Design review of a minibinder against a bacterial NAD(P)H-flavin oxidoreductase

The target was the major NAD(P)H-flavin oxidoreductase from Gammaproteobacteria, or possibly one domain of it. Its site comprised several strands and the helices and loops around them.

Target sequence: MTHPIIADLESRYTAKAYDPSKRISAADLEVIYQAIRLSASSINSQPWKFIVIESDEAKQRLHDTFANKHQFNQPHAKSASHTILFAYNPNYTKDLYKKVVDAEVTSGHLPADMYDTMLNGAYGFAEANTDENGFNGNWTRSQTYLALGNTLHVLARLGIDSTTMEGVVLS

Starting design, 82 residues: NKDFGMEEFSFDELIDVFIEALEDDDLDEEEILERLREIFDDEEVVEFLLQMIMNNGFIMLSLSSDDGDGDDNILIIEDFES

Co-folded model of the target and the binder:
């Protein structure tokens, strides 16, 4: 008997062609969005924002831009129901981390007398990945791939297919 | 989850700025910044989005509907500029 977790992960390899007349339900989208926000990150840093693209015009322009500039074929991307950008902050600061620690104290997940210990101790993981200019985009990208991995599992559970494409530095 | 650390965006003005920046190699950082400030009052959000656009700091995930075309429907593309 296959465990439900294994059955979900195995189902990820049963891809289906896109039906441009069929849209993901609002109920399933709400589950997807909530599940993405619950993704794990190092020190609970959450160094990301999620941007949803759903208009047909925007999806078509995005598809044409990648096909023209990057020479990759995406024959089904323009028929996708939704596109989600998993954006990451390449300059994650201690002030941003302070907001996370503040929320953990306010919610009761962290004792108030542990505030300075957490803020100054745990931020060391981000600091170790930060260069002299304040850039830590390699570290924040790694956290965002955790969110992507979590999302792919959620989509498999919901029976929703997906296609992944990375952005790159244009300069 | 407590909603700290992340915001979700789903509106056309931001998407227009993003796509125009992808389409136009000549659009510079100051022009993008001015466009973002027309949309958002929060300078932290503006700076985040500016750096995301300027550094191509995102992963795209396209959600599909079922149309029965089989396993060749899923494309993973890494986009590298030299």
């Amino acid at each position: 008997m296959t465990h439900p977790i294994i059955a979900d992960l195995e189902s990820r390899y049963t891809a289906k062609a896109y039906d441009p007349s069929k849209r993901i339900s609002a109920a399933d989208l709400e589950v997807i969005y909530q599940a993405i926000r619950l993704s794990a990150s190092s020190i609970n840093s959450q160094p990301w924002k999620f941007i949803v693209i759903e208009s047909d015009e925007a999806k078509q322009r995005l598809h044409d831009t990648f096909a023209n500039k990057h020479q990759f074929n995406q024959p089904h991307a323009k028929s996708a129901s939704h596109t989600i950008l998993f954006a990451y902050n390449p300059n994650y600061t201690k002030d941003l981390y302070k907001k996370v620690v503040d929320a953990e104290v306010t919610s009761g997940h962290l004792p108030a007398d542990m505030y300075d210990t957490m803020l100054n101790g745990a931020y060391g993981f981000a600091e170790a990945n930060t260069d002299e200019n304040g850039f830590n985009g390699n570290w924040t990208r790694s956290q965002t791939y955790l969110a992507l991995g979590n999302t792919l599992h959620v989509l498999a559970r919901l029976g929703i297919d997906s296609t992944t494409m990375e952005g790159v530095v244009l300069s | 989850n407590k909603d700290f650390g992340m915001e979700e965006f789903s509106f056309d003005e931001l998407i227009d700025v993003f796509i125009e920046a992808l389409e136009d190699d000549d659009l510079d950082e100051e022009e993008i910044l001015e466009r973002l400030r027309e949309i958002f009052d929060d300078e932290e959000v503006v700076e985040f989005l500016l750096q995301m656009i300027m550094n191509n700091g995102f992963i795209m995930l396209s959600l599909s509907s079922d149309d029965g075309d089989g396993d060749d429907n899923i494309l993973i593309i890494e986009d590298f500029e030299s």

In the starting model, binder residues 58 to 64 formed a strand between target segments 81 to 86 and 161 to 167, while the binder's first and third helices lay against neighboring surfaces. All structures and shifts in binding were computed, and none was confirmed by measurement. Each variant was built on the working design, the best up to that point, and its changes were carried forward only where stated.

1. The first change was Asp79Met, at a loop aspartate that touched target Phe66, His70 and Val168 and hydrogen-bonded to that histidine. It was predicted to hurt binding. The methionine could not be placed reliably, so loss of the hydrogen bond was only a possible explanation.

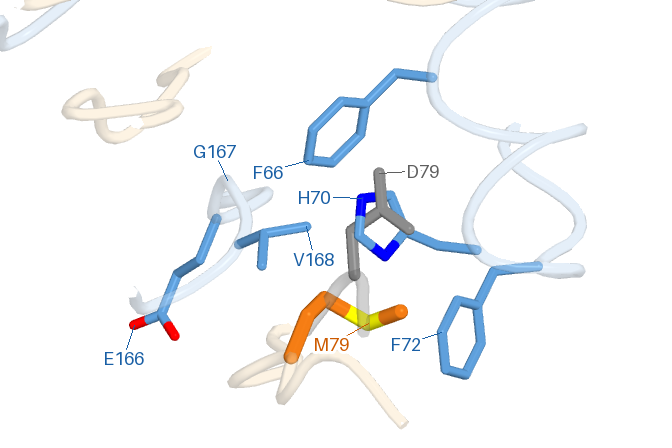
Asp79Met, with the old side chain gray, the new one orange and target residues, including Phe66, His70 and Val168, blue. The close-ups each come from a single predicted structure, whose polar contacts are dashed; the description keeps to bonds found in a majority of the models.

2. Asp3Tyr + Ser65Tyr + Ile74Tyr altered three loop residues. Only Ser65 had held steady contacts, bonding to the backbone of target Asp19 and Lys22. This variant was predicted to outperform the start and became the working design. Tyr3 met target Ser107, and Tyr74 met target Thr164. Tyr65 lay against target Arg23, Ile24 and Ile160 and hydrogen-bonded to Ser25 and Asp28. The rings probably covered more surface, though none could be credited alone.

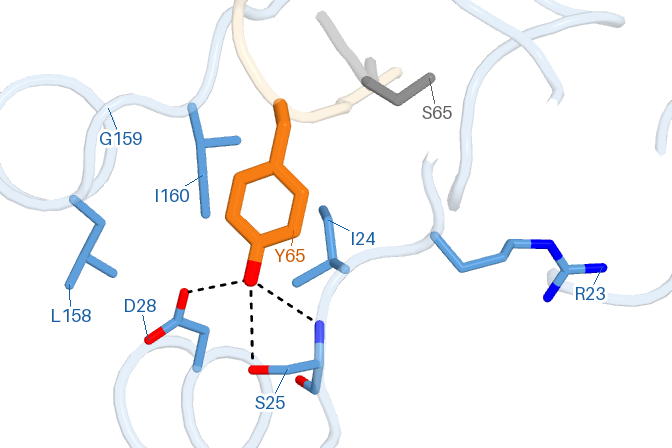
Ser65Tyr beside target Arg23, Ile24, Ser25, Asp28 and Ile160.

3. Phe4Thr + Leu22Phe + Asp71Tyr came next. Phe4 had rested on target Gln46, Ala103 and Glu104, Leu22's backbone had bonded to target His70, and Asp71 had grazed target Ala15 and Lys16. Binding was expected to fall far below that of the working design. Thr4 kept only a backbone bond to target Gln46, Phe22 met target Thr65, and Tyr71 reached target Arg12 and Tyr13. Lost aromatic packing at position 4 may have contributed, as may a broken salt bridge between binder Glu23 and target Arg61.

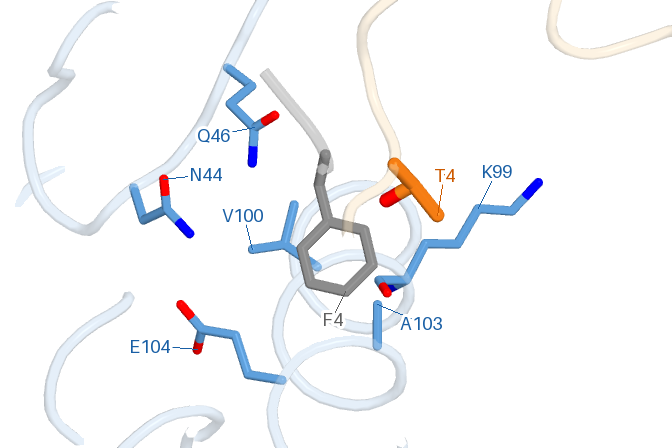
Phe4Thr near target Gln46, Ala103 and Glu104.

4. Ile59Ser + Leu63Phe + Asp66Phe centered on the binder's strand. Ile59 had touched target Thr144 and Tyr145, Leu63 had sat among target Ile24, His82, Ile84 and Ile160, and Asp66 had adjoined target Asp161. The combination was predicted to hurt binding. Backbone pairing survived and Phe63 added contacts, but Ser59 traded its packing for a hydrogen bond to target Glu166. Losing that nonpolar contact, or accommodating the new rings, may have been costly.

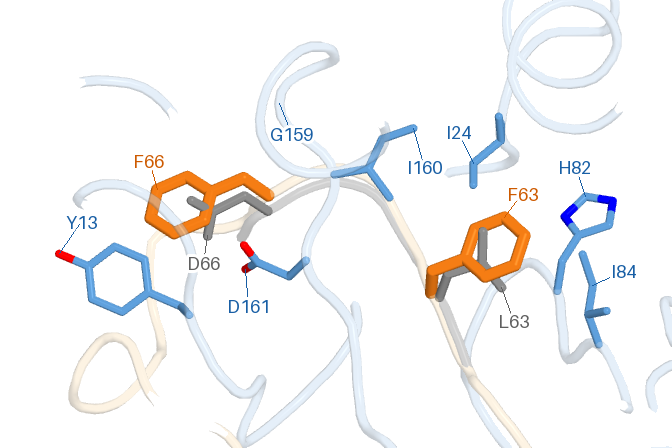
Leu63Phe + Asp66Phe among target Ile24, His82, Ile84 and Asp161.

5. Phe48Glu + Asp69Tyr replaced a third-helix ring that lay against target Trp48, Lys49, Ala87, Tyr88 and Asn89, and an aspartate that brushed target Lys16. The variant was predicted to perform worse than the working design. Glu48 formed a salt bridge with target Lys49, and Tyr69 paired backbones with target Lys16. These polar gains apparently did not repay the lost packing on target Trp48, Ala87 and Tyr88.

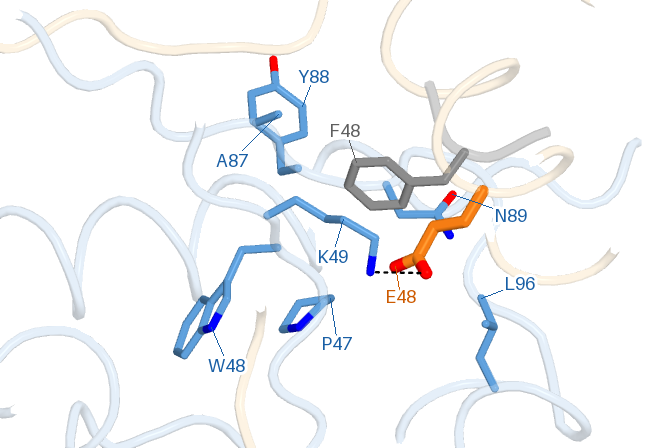
Phe48Glu facing target Trp48, Lys49, Ala87 and Tyr88.

6. Asn1Thr + Gly5Arg + Phe48Leu changed the same ring and two residues that had only skimmed the target around Gln46. With these in place, binding was expected to drop sharply. Arg5 gained hydrogen bonds to target Asn44 and the backbone of Arg37 to Ser39, while Leu48 retained only target Lys49 and Asn89. Leucine may have been too small for this patch, but binder Phe4 and Met6 also lost contacts, leaving the cause unresolved.

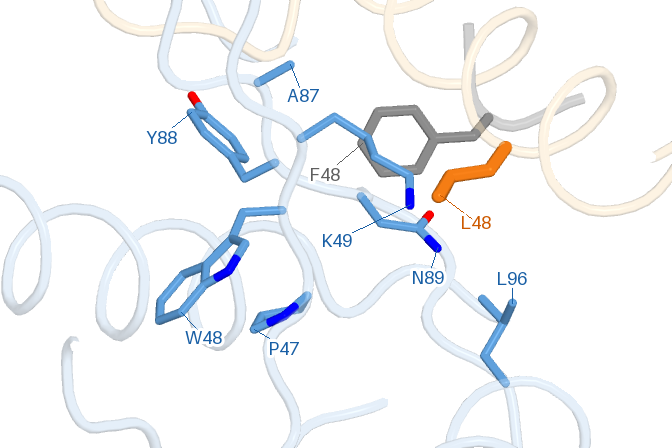
Phe48Leu facing target Trp48, Lys49, Tyr88 and Asn89.

7. Gly57Ala added a methyl group just before the strand, where glycine had made only a backbone bond with target Tyr88. It was predicted to help binding and joined the working design. Alanine kept the bond and nestled against target Tyr88 and Pro90, while binder Asn56 paired backbones with target Val168. The methyl probably filled a small gap and may have steadied the loop.

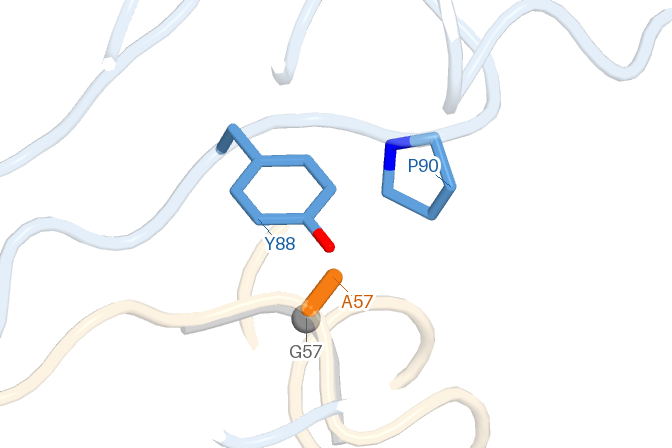
Gly57Ala beside target Tyr88 and Pro90.

8. Ala57Ile + Glu81Asp enlarged that alanine on target Tyr88 and Pro90 and shortened a glutamate that touched target Phe72. In the prediction, this variant performed worse than the working design. Ile57 found no new partners, binder Asn55 and Asn56 lost contacts, and Asp81 had no lasting hold on the target. The branched side chain may have crowded its neighbors, although the two changes were not separated.

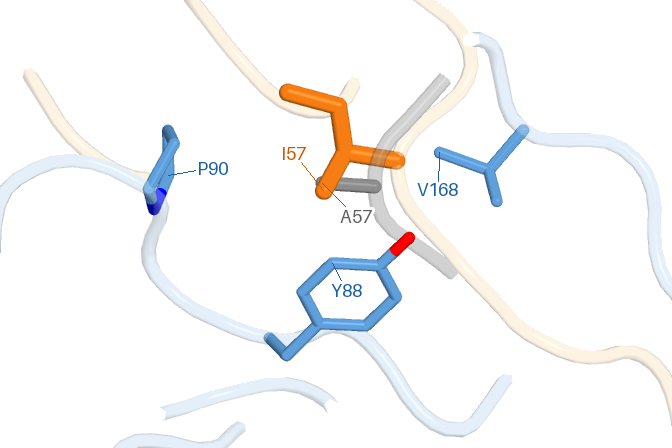
Ala57Ile near target Tyr88, Pro90 and Val168.

9. Ile19Ser + Asp66Gly replaced a first-helix residue touching target Ala58 and Arg61, and an aspartate that bonded to the backbone of target Gly159 and lay close to target Asp161. Binding was expected to increase, and this became the working design. Ser19 still touched target Arg61 and hydrogen-bonded to Thr65, while Gly66's backbone bonded to target Asp161. Relief of repulsion between the aspartates, the new serine bond, or both could have explained the gain.

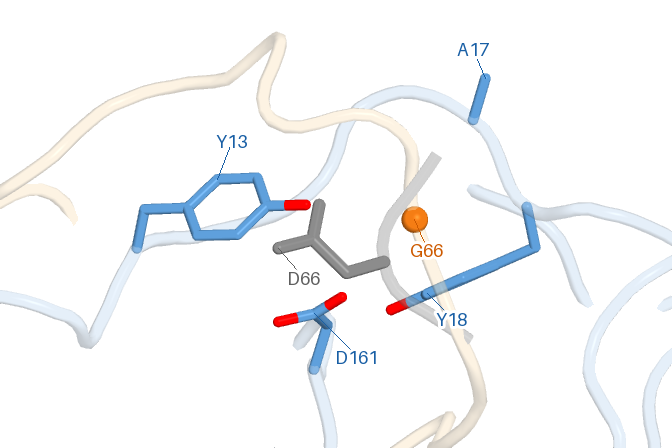
Asp66Gly near target Tyr18 and Asp161, with the old binder laid onto the new pose.

10. Ser62His + Leu63Ile returned to the strand, where Ser62 bonded to target Thr83 and Thr163, and Leu63 contacted target Ile24, Ile32, His82, Ile84 and Leu155. The pair made no clear difference to predicted binding. His62 kept the bonds and reached target Tyr18, His76 and Ala77, while Ile63 lost only target Ile32. Preserved backbone pairing may have made both tolerable.

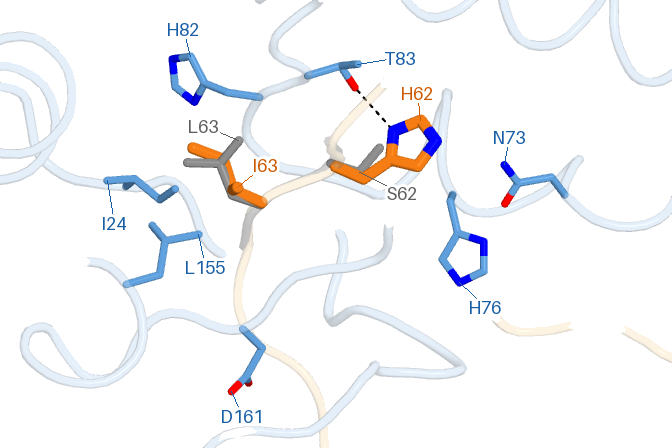
Ser62His + Leu63Ile among target Ile24, His76, Thr83 and Leu155.

11. Glu7Gln + Gln51Arg altered a glutamate salt-bridged to target Lys49 and a glutamine resting on target Pro90. The variant was predicted to perform on par with the working design. Gln7 hydrogen-bonded to target Lys49 and the backbone of Phe50, and Arg51 extended to target Asn91. These contacts, with a new salt bridge from binder Glu8 to target Arg37, may have offset the lost charge pair.

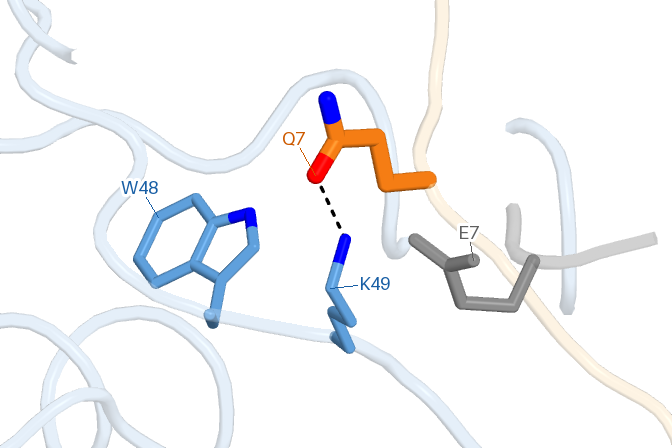
Glu7Gln near target Trp48 and Lys49, with the old binder laid onto the new pose.

12. Phe4Tyr added a hydroxyl to a ring that now touched target Gln46 and Val100. Binding was expected to stay level. Tyr4 lay instead against target Asn44, Ala103, Glu104 and His109 and hydrogen-bonded to Ser107. It seemed to exchange one set of contacts for another of similar worth.

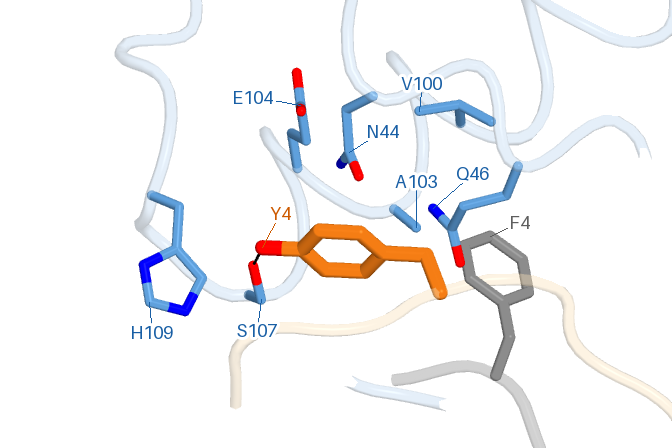
Phe4Tyr among target Gln46, Val100, Ser107 and His109.

13. Glu78Phe replaced a tail residue with no consistent target partner. It was predicted to hurt binding. Phe78 gained a backbone bond with target Glu166, but its ring found nothing to lie against, and contacts along the binder's strand shifted. The contacts gave no clear reason, though an exposed hydrophobic ring may have been unfavorable.

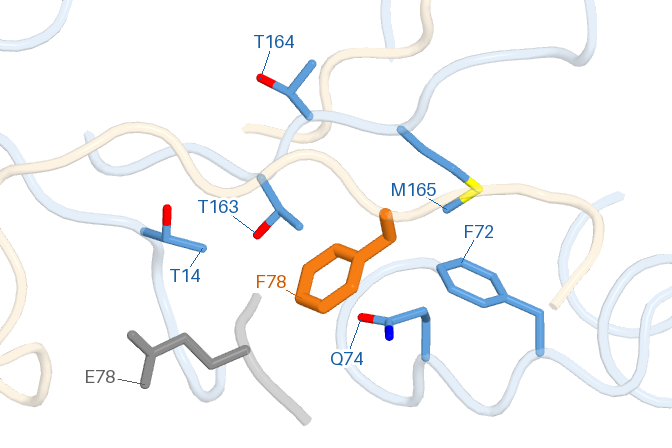
Glu78Phe near target Phe72, Thr164 and Met165, with the old binder laid onto the new pose.

14. Ser64Gln lengthened the strand's last residue, which fitted against target Tyr18, Ala80 and Ser81 and bonded to the backbone of Ser81 and Asp161. The variant was predicted to fare worse than the working design. Gln64 left target Ala80 and Ser81 and bonded to the backbone of Ala17 and Asp19. It was probably too long for the space that serine occupied.

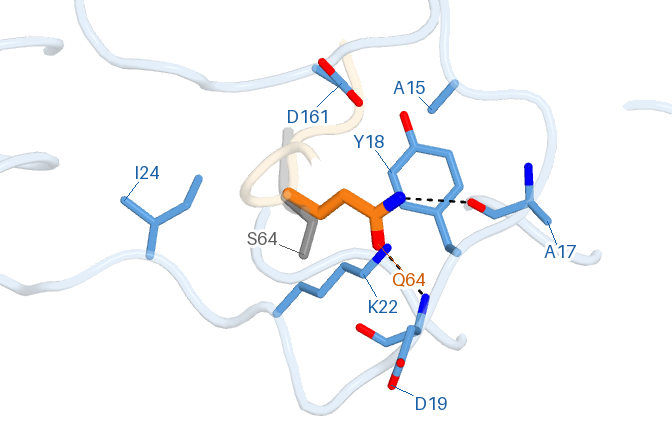
Ser64Gln beside target Ala17, Tyr18, Asp19 and Asp161.

15. Ser62His was tried alone, replacing the serine bonded to target Thr83 and Thr163. Binding was expected to remain about the same. Histidine again preserved those bonds and reached target Tyr18, His76 and Ala77, suggesting room for a larger residue but little reward for filling it.

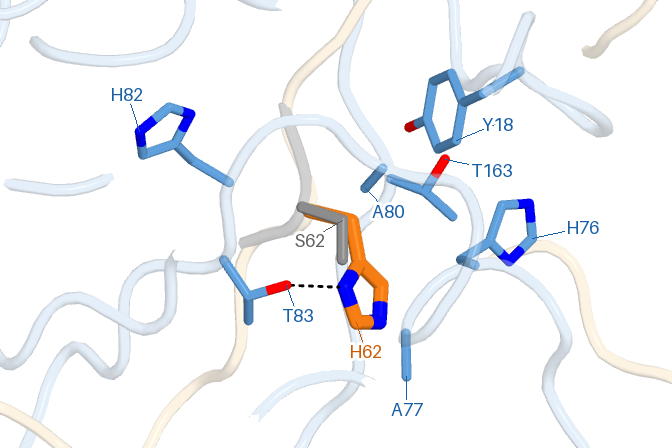
Ser62His among target Tyr18, His76, Ala77 and Thr83.

16. Tyr3Trp enlarged a ring that leaned on target His109. It left predicted binding essentially unchanged. Trp3 touched target Asn44 instead, which suggested that this end of the binder had no single preferred resting place.

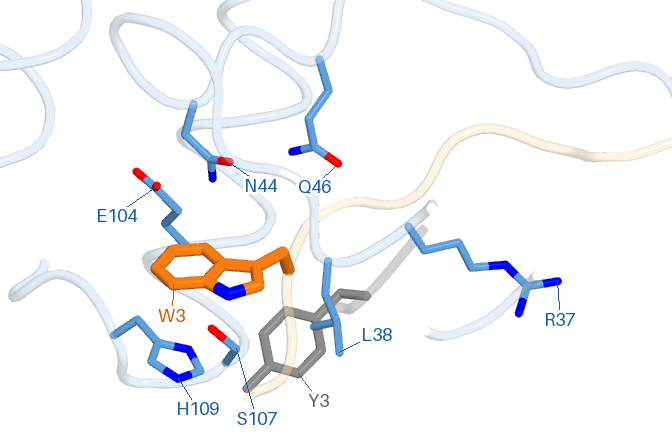
Tyr3Trp near target Asn44, Ser107 and His109.

17. Glu7Asp shortened the acid that lay along target Lys49 and paired with its charge. The variant was predicted to match the working design. Asp7 lost the packing but kept the salt bridge, so side-chain length apparently mattered little here.

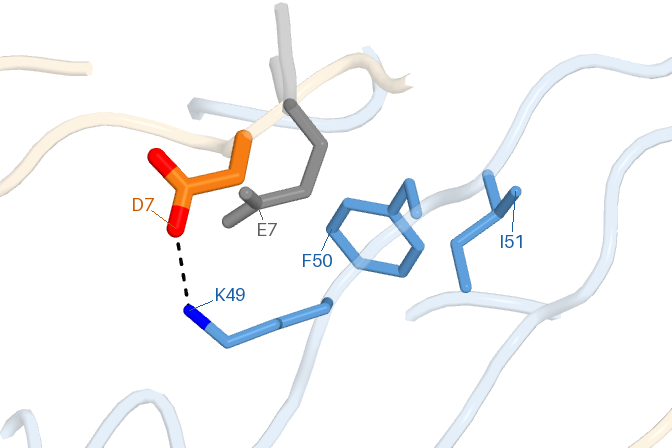
Glu7Asp beside target Lys49, Phe50 and Ile51.

18. Glu44Asp + Leu63Ile changed a glutamate that touched target Leu96 and formed a salt bridge with Lys99, along with the leucine among target Ile24, Ile32, Ile84 and Leu155. Binding was expected to hold level. Contacts with target Leu96 and Ile32 disappeared, but the salt bridge and most nonpolar packing remained, which probably sufficed.

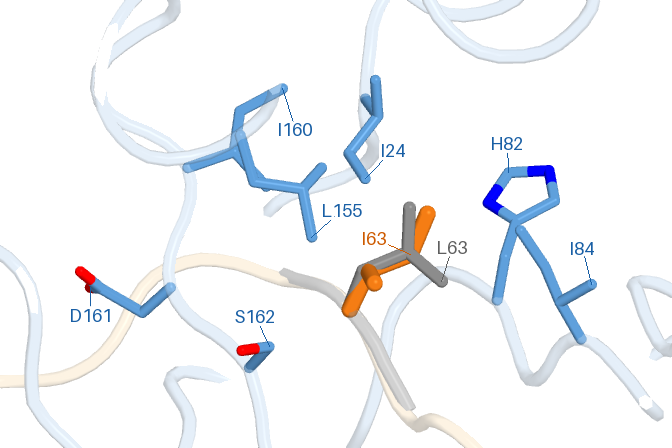
Leu63Ile among target Ile24, His82, Ile84 and Leu155.

The best design overall was variant 9, carrying Asp3Tyr + Ile19Ser + Gly57Ala + Ser65Tyr + Asp66Gly + Ile74Tyr. It was predicted to bind far better than the start, and its interface was modelled with confidence.

Final sequence: NKYFGMEEFSFDELIDVFSEALEDDDLDEEEILERLREIFDDEEVVEFLLQMIMNNAFIMLSLSYGDGDGDDNYLIIEDFES

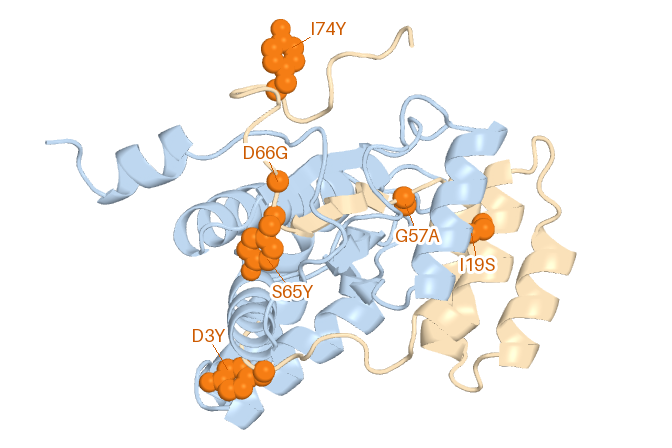
The final complex, with the target pale blue, the binder pale orange and side chains that differ from the start as orange spheres.

The predictions favored a binder whose strand paired with the target backbone on both sides and presented hydrophobic side chains at positions 58 to 61 and 63. Position 63 accepted leucine or isoleucine, and 62 accepted serine or histidine. Single changes supported alanine over glycine at 57 and serine over glutamine at 64. Combined changes pointed, less certainly, to aromatic rings at 4 and 48, tyrosines at 3, 65 and 74, and serine at 19 together with glycine at 66, beside target Asp161. Binder acids at 16 and 23 paired with target Arg61, and the one at 44 with target Lys99, while the charge at 7 appeared dispensable.

The predictions disfavored phenylalanine at binder position 78 and methionine at 79 in place of the tail's acids, as well as combinations that removed the ring at 4 or 48, or put serine at 59 or isoleucine at 57. Overall, they favored keeping the established packing, since new polar bonds often failed to make up for its loss.